# Antibody recognition of a Photorhabdus gp18 domain protein

The target is the cyanophage baseplate Pam3 plug gp18 domain-containing protein from Photorhabdus.

Target sequence: MAGIVEIPLSPINQQFDVQLDGINYKMKLIWRDIAGWILDIMTSDSEPIVTGLPLIFGANLLEQYRHLGFNGSLIFYGDINQEKPLRSNLGEEDKLYFITN

Starting antibody Fv, numbered sequentially along each chain: VH: QVQLVQSGAEVKKPGASVKVSCKASGYTDPVYLMHWVRQAPGQGLEWMGYILPKVGLTNYHQNFKDRVTMTRDTSISTAYMELSRLRSDDTAVYYCARVGVQKPGEKQEIPWGQGTTVTVSS VL: DIVMSQSPSSLSASVGDRVTITCKSSQSLLNERNGKNRLAWYQQKPGKSPKLLIYWGSNLASGVPDRFSGSGSGTDFTLTISSLQPEDFATYYCQQNYDGTTFGQGTKLEIK

This is the structural model for those sequences.
């Protein structure tokens, strides 16, 4: 049956290697003053796959990118009392999850 | 350790609806998938779908998509499965099963509820 | 849907025997991107809920004795019990999660 994993984050601009359903990627997170946290997903060789993806609550962030072969859903969830993510909450109150098919 | 306790047996007539509950107790990480699986008498297992209770996200098997609704009440750690427009071939034991966040190096563990018998007869 | 076929439908064996149960899928369960087979094995005793034994074809689930093992790849999979114990009488199901989720029809194991 489908499983779920957490992608650990910190409230800093960061780039790291991540494995999603056994496939290696790089993720980059950058805080933008107006847009909030912005996610880029790259190949293990740093070639872009998806760029400029805002972390918004409660939706599958990869819904419009199903054709790119991620084989799962990427869910960002956090403080129910906030309309927008706070910079300092990333990886603390606000967490990123991957649900495998 | 997580324990899942389901609501009691139900007897329904064709065309009615049934709502089965599944309450988690013990250790409770609020992020998990709750799967629903049914088993007709003398038959195998049939996957119905899951809910992510933290968010309310659902994924239903196509055979149930028009008749099943999965919901939750996170304040009491309870998931629900409602099946509408019941038919006699919906007679089954209905199970919930919890898939928690998989951590590196941990073996998988899937707690199951005790099952809820739903009987649909005219 | 991916069809899961188990063999045999039932069998009887004695305590201490080595038992094998097979499962065949209508298409490959191997995720070529990560090399993992999307197959699990479950045990169900009469009147009880199912219990996970094996996931990803060969990984032993938490709390499962090491006399249970899974093998195979692609379309053909085997559950092996190396030395049958009295508590192992049950029905065994394979389950795919490569595309949706479907279960095999079950194999009933009776202890002689």
């Amino acid at each position: 049956m489908a499983g779920i994993v957490e992608i650990p984050l910190s409230p800093i601009n960061q780039q790291f290697d991540v494995q999603l359903d056994g496939i290696n990627y790089k993720m980059k997170l950058i805080w933008r003053d107006i847009a909030g946290w912005i996610l880029d997903i790259m190949t293990s060789d740093s070639e872009p796959i998806v760029t400029g993806l805002p972390l918004i609550f409660g939706a599958n962030l990869l819904e419009q990118y199903r054709h790119l072969g991620f084989n799962g859903s990427l869910i960002f969830y956090g403080d129910i009392n906030q309309e927008k993510p706070l910079r300092s909450n990333l990886g603390e109150e606000d967490k990123l999850y991957f649900i495998t098919n | 350790q997580v324990q899942l306790v389901q609501s009691g047996a139900e007897v329904k007539k064709p065309g009615a609806s049934v709502k089965v509950s599944c309450k988690a107790s013990g250790y409770t990480d609020p992020v998990y998938l709750m799967h629903w699986v049914r088993q007709a008498p003398g038959q195998g297992l049939e996957w119905m779908g899951y809910i992510l209770p933290k968010v309310g996200l659902t994924n239903y098997h196509q055979n149930f998509k028009d008749r099943v609704t999965m919901t939750r009440d996170t304040s009491i750690s309870t998931a629900y499965m409602e099946l509408s427009r019941l038919r006699s071939d919906d007679t089954a034991v209905y199970y919930c099963a919890r898939v928690g966040v998989q951590k590196p190096g941990e073996k998988q563990e899937i707690p199951w509820g005790q099952g809820t018998t739903v009987t649909v007869s005219s | 849907d991916i069809v899961m076929s188990q063999s045999p439908s039932s069998l009887s064996a004695s305590v201490g025997d080595r038992v094998t149960i097979t499962c065949k899928s209508s298409q490959s369960l191997l995720n070529e991107r990560n090399g993992k087979n999307r197959l699990a094995w479950y045990q169900q005793k009469p009147g009880k809920s199912p219990k996970l034994l094996i996931y990803w074809g060969s990984n032993l689930a938490s709390g499962v004795p090491d006399r249970f093992s899974g093998s195979g790849s692609g379309t053909d999979f085997t559950l092996t019990i190396s030395s049958l114990q009295p508590e192992d009488f049950a029905t065994y199901y394979c389950q795919q999660n490569y595309d949706g989720t479907t279960f095999g029809q079950g194999t009933k194991l009776e202890i002689k």

Every complex described here is a computed model, and every binding outcome is a prediction rather than a measurement.

## The N-terminal pocket and neighbouring loops

The first variant, VH H35Y, is predicted to weaken binding greatly. In the starting design, VH His35 rests against target Met1 and Ala2 and hydrogen-bonds to the Ala2 backbone. With tyrosine, the complex cannot be modelled reliably, so its contacts are unknown. The larger ring may leave too little room for the target's N-terminus. The starting design remains the running best.

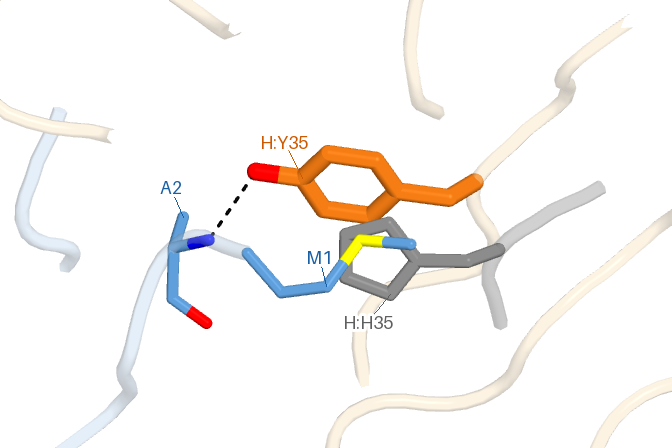
VH H35Y beside target Met1 and Ala2, with the old side chain in gray, the new one in orange and target residues in blue. Here and below, any dashes link polar atoms that lie close in one sampled model; the discussion ignores those that don't recur across predictions.

With VH G100I and VL N34Y together, predicted affinity falls. VH position 100 only grazes target Ile4, as either glycine or isoleucine. VL Asn34 hydrogen-bonds to the backbone of target Asp21 and lies against Gly22, whereas tyrosine finds no lasting partner, and VL Arg33 also leaves target Ile23. A looser hold on this target loop is a plausible cause, although either swap could contribute.

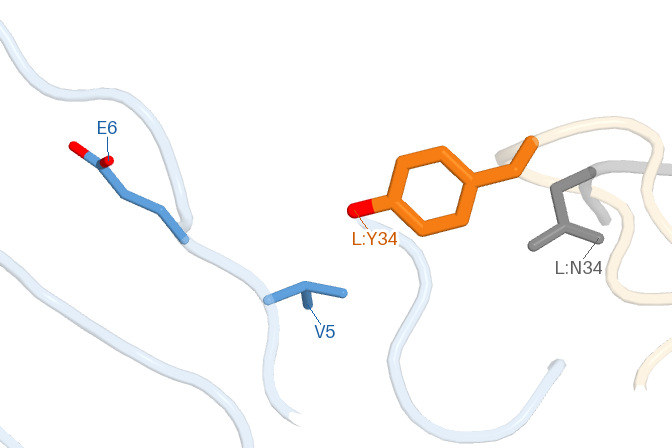
VL N34Y with target Val5 and Glu6, the old binder superimposed on the new pose.

VH L52V/V101A is also predicted to weaken binding. Both swaps shorten hydrophobic side chains. VH Leu52 brushes target Ile4, Ile75 and Ile99, while valine holds no stable contact. VH Val101 sits against target Ile4 and Val5, while alanine just reaches Ile4. VL Asn34 loses target Gly22 as well. The pair probably covers less of the target's nonpolar strands.

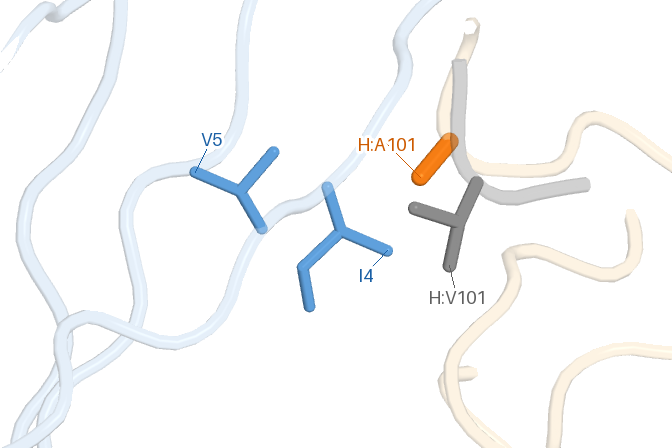
VH V101A near target Ile4 and Val5, with the old binder overlaid on the new pose.

Combining VH L33Q with VL R38K makes predicted affinity fall steeply. VH Leu33 nestles among target Ala2, Gly3, Ile4 and Ile99, and VL Arg38 forms a salt bridge with target Asp21. The variant yields no trustworthy arrangement for comparison. A polar amide could be costly in that nonpolar patch, and lysine keeps arginine's charge without its geometry, but the effects cannot be separated.

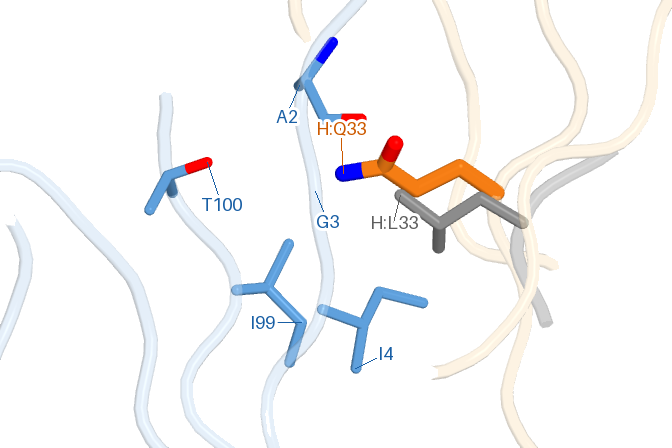
VH L33Q with target Ala2, Gly3, Ile4, Ile99 and Thr100.

## The target's Asp21 loop and chain ends

VH Q102R with VL R38Y leaves predicted affinity about level. VL Tyr38 replaces the salt bridge with a hydrogen bond to target Asp21 and lies against Asp21, Asn71 and Asn101. Meanwhile, the backbone-to-backbone hydrogen bond between VH Gln102 and target Ile4 disappears, arginine gains no persistent contact, and VH Val101 leaves target Val5. Gains and losses may cancel.

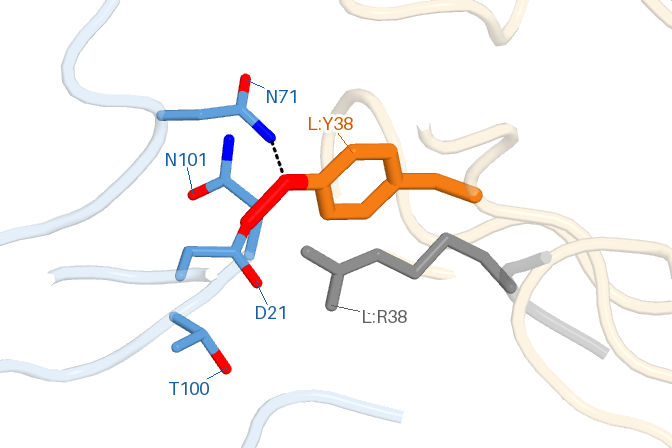
VL R38Y among target Asp21, Asn71, Thr100 and Asn101.

Pairing VH L57I with VL R33Y likewise makes little difference to predicted binding. VH Ile57 keeps leucine's contact with target Ile75 and adds Ala59. VL Tyr33 retains target Ile23 and picks up Gly22, but gives up arginine's packing and hydrogen bond at Gly69. These positions appear to tolerate some exchange of contacts.

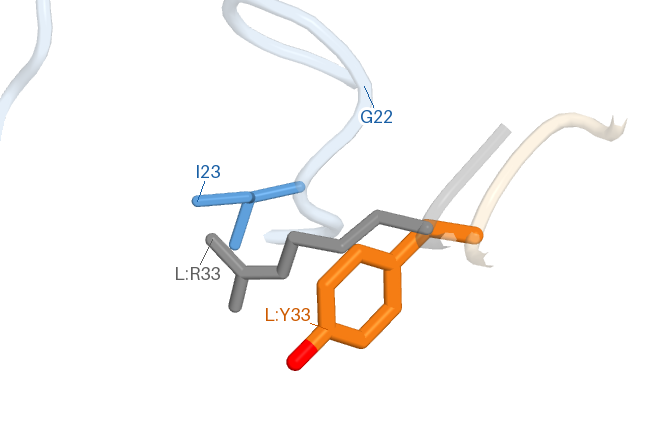
VL R33Y beside target Gly22 and Ile23, the old binder superimposed on the new pose.

The variant carrying VH V99Y and VL N97W is predicted to weaken binding. VH Val99 skims target Ala2, Gly3 and Ile4, and tyrosine presses more closely on Ala2 and Gly3. VL position 97 touches target Met1 before and after. These contacts do not explain the decline, though two large rings might crowd the N-terminus.

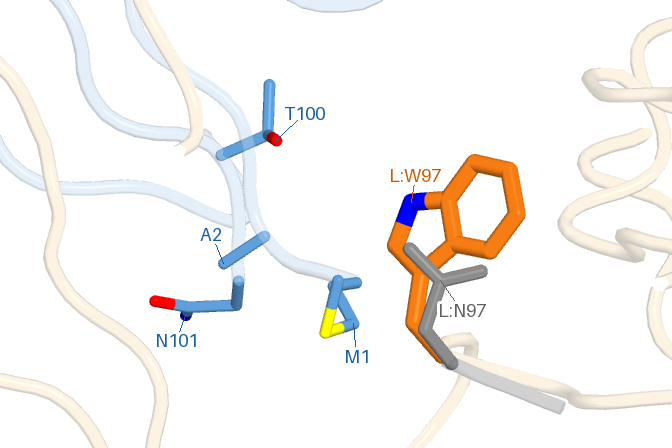
VL N97W with target Met1, Ala2, Thr100 and Asn101.

When VH V99Q accompanies VL R38Y, predicted affinity falls sharply. VL Tyr38 again hydrogen-bonds to target Asp21. VH Gln99 gains a hydrogen bond to the target Ala2 backbone, but VH His35 loses its own bond there, and VH Leu33 loses target Gly3. The new bond seems to come at the expense of a better arrangement.

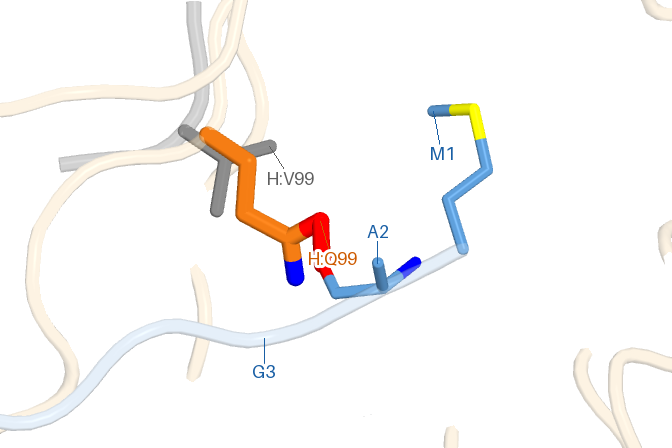
VH V99Q next to target Met1, Ala2 and Gly3.

VL R38Y alone is predicted to strengthen binding and becomes the running best. Tyrosine both hydrogen-bonds to target Asp21 and packs against it, while VL Lys36 takes over the salt bridge. VL Arg33 adds a hydrogen bond to target Tyr25, and VL Asn34 reaches target Ile23. The benefit may come from closer packing that still leaves the carboxylate with polar partners. This result also implies that VH Q102R cancels the gain in its pairing, and that VH V99Q drives the large loss in the other.

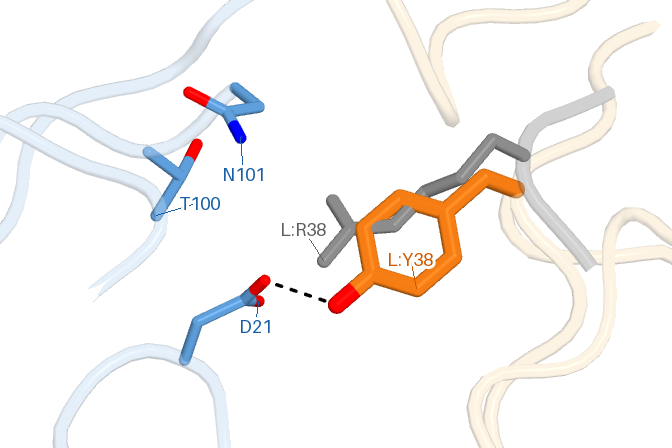
VL R38Y with target Asp21, Thr100 and Asn101.

On this new background, VH H35V lowers predicted affinity. Valine still touches target Met1 but loses both the packing and the hydrogen bond at Ala2, and VH Trp47 parts from target Met1. Added contacts from VH Tyr50 and Val101 evidently do not compensate. Since tyrosine also fares poorly here, histidine seems to combine a suitable size with a well-placed polar group.

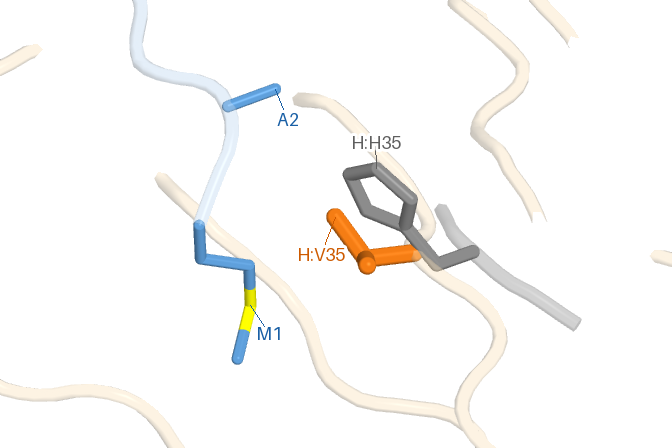
VH H35V beside target Met1 and Ala2.

## CDR-H2 and the light-chain loops

Introducing VH K54P and VL N34R raises predicted affinity, and both swaps join VL Tyr38 in the running best. Proline keeps lysine's contact with target Tyr77. VL Arg34 lies along target Asp21 and Gly22, without asparagine's hydrogen bond or Ile23 contact. VH Val31, Tyr50 and Val101 gain target Tyr77, Ile99 and Tyr97, respectively, while some polar links disappear, including the VL Lys36 salt bridge. Better nonpolar packing may outweigh those losses, but neither swap can be credited alone.

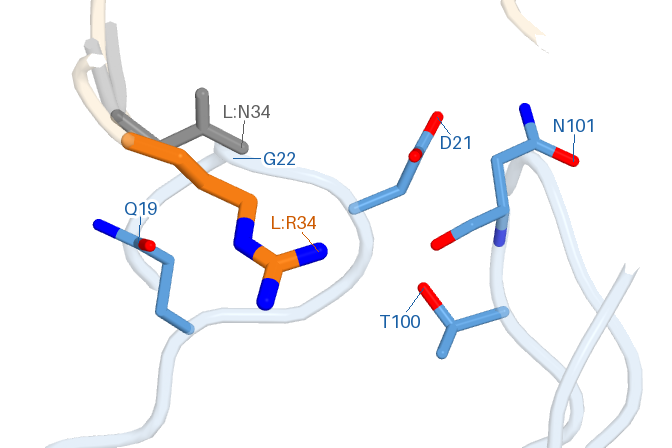
VL N34R with target Gln19, Asp21, Gly22, Thr100 and Asn101, the old binder overlaid on the new pose.

VH V55K plus VL Y98V is predicted to weaken binding severely. VH position 55 stays against target Gly58. The backbone of VL Tyr98 hydrogen-bonds to target Asn101, whereas valine makes only glancing contact there. The tyrosine side chain may help position its own backbone, and lysine may bring an unpaired charge into a site suited to valine.

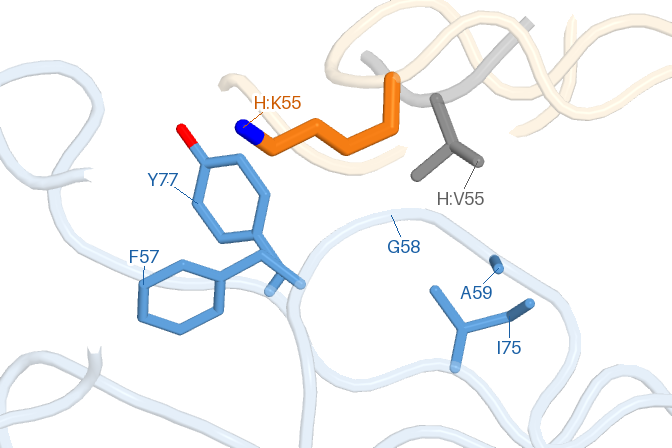
VH V55K near target Phe57, Gly58, Ala59, Ile75 and Tyr77.

After VH Y50F, predicted affinity is essentially unchanged, and the running best keeps tyrosine. Either ring rests on target Ala2 and Ile99, suggesting that the hydroxyl contributes little.

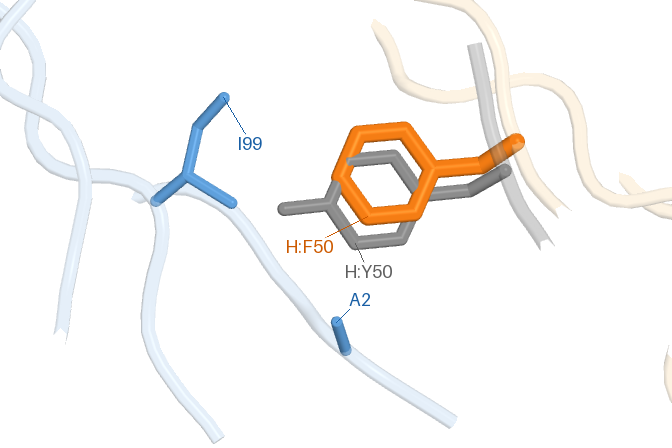
VH Y50F with target Ala2 and Ile99.

For VH P54I/Q102E, predicted affinity falls. Isoleucine still meets target Tyr77, and glutamate preserves the backbone bond to target Ile4 and the contact with Val5. Nearby VH valines even gain packing, so the contacts leave the result unexplained. Losing proline's rigidity or adding a negative charge could be responsible.

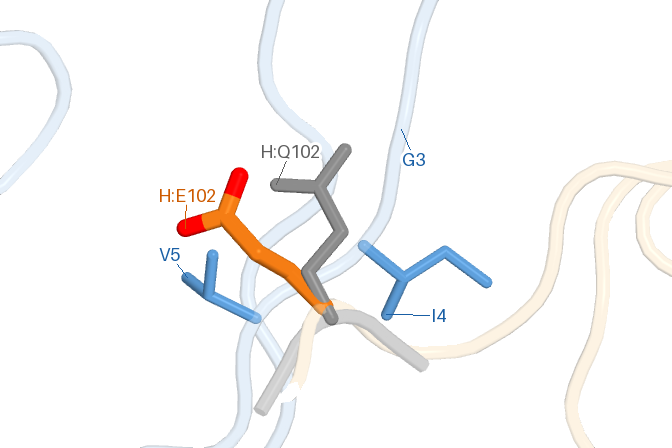
VH Q102E alongside target Gly3, Ile4 and Val5.

## Around target Asn101 and Met1

VH L57G with VL Y38W brings a large drop in predicted affinity. Glycine removes leucine's light contacts with target Asn60, Ser73, Ile75 and Ile99. Tryptophan loses tyrosine's hydrogen bond to target Asp21 and scarcely reaches Asn101. VL Asn31 also loses its bond to the target Asp21 backbone, although VL Arg34 gains one to target Gln19. Disruption around Asp21 is a likely contributor, perhaps alongside a more flexible CDR-H2.

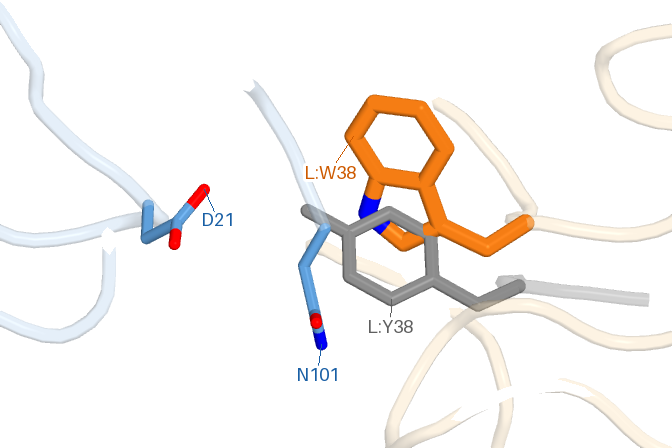
VL Y38W with target Asp21 and Asn101.

The combination of VH G100K and VL N97H is predicted to strengthen binding, and both swaps are kept. VH Lys100 only grazes target Ile4, as glycine does, and VL His97 preserves asparagine's contact with target Met1, while VH Trp112 loses its own. The contacts offer no clear reason for the gain. Histidine might fit the methionine better than asparagine or tryptophan, or lysine might add longer-range attraction.

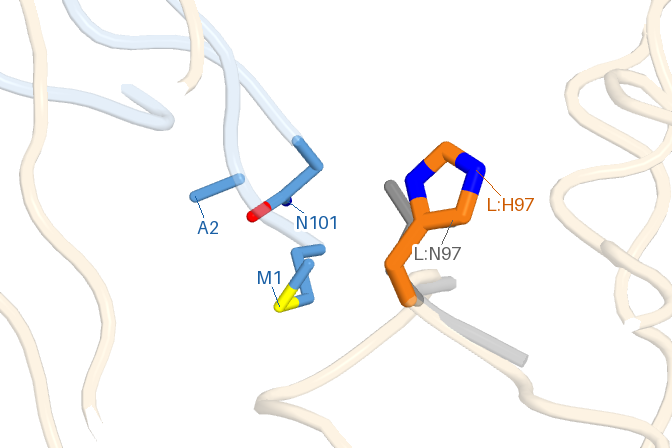
VL N97H near target Met1, Ala2 and Asn101.

## The assembled interface

The best design overall carries VH K54P/G100K and VL N34R/R38Y/N97H. Its interface is modelled with confidence, and its predicted affinity is far above that of the start.

Final sequence: VH: QVQLVQSGAEVKKPGASVKVSCKASGYTDPVYLMHWVRQAPGQGLEWMGYILPPVGLTNYHQNFKDRVTMTRDTSISTAYMELSRLRSDDTAVYYCARVKVQKPGEKQEIPWGQGTTVTVSS VL: DIVMSQSPSSLSASVGDRVTITCKSSQSLLNERRGKNYLAWYQQKPGKSPKLLIYWGSNLASGVPDRFSGSGSGTDFTLTISSLQPEDFATYYCQQHYDGTTFGQGTKLEIK

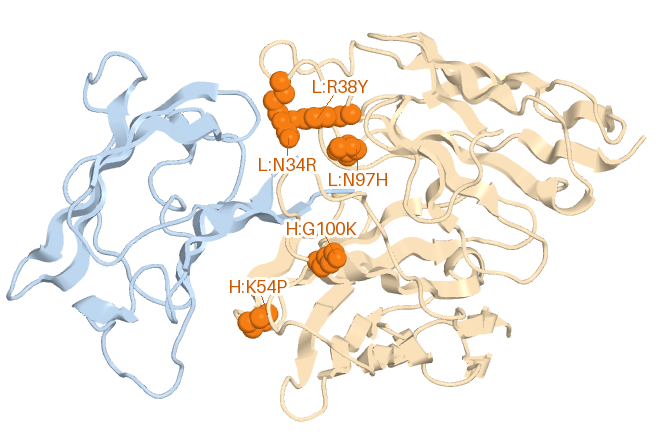
The whole final complex, with the target in pale blue, the binder in pale orange and side chains that differ from the start as orange spheres.

The predictions favor a snug, largely nonpolar pocket for the target's N-terminus. VH Leu33, Trp47, Ile110 and an aromatic ring at VH 50 supply packing, while VH His35 and VL Gln95 hydrogen-bond to the target backbone. VH Gln102 extends that backbone recognition to target Ile4. Across the target's strands, the favored side chains are hydrophobic, as in VH Val31, Leu52, Pro54 and Val101.

At target Asp21 and Asn101, the clearest preference is for tyrosine at VL 38, which offers both a ring and a hydrogen bond, with VL Tyr98 also holding Asn101. VH Pro54 with VL Arg34, and VH Lys100 with VL His97, are supported only as pairs.

The predictions argue against tyrosine or valine at VH 35, glutamine at VH 99 and arginine at VH 102. Less certainly, because the swaps come in pairs, they disfavor trimming the hydrophobic side chains, making them polar or charged, and placing bulkier rings around target Met1 or at VL 38.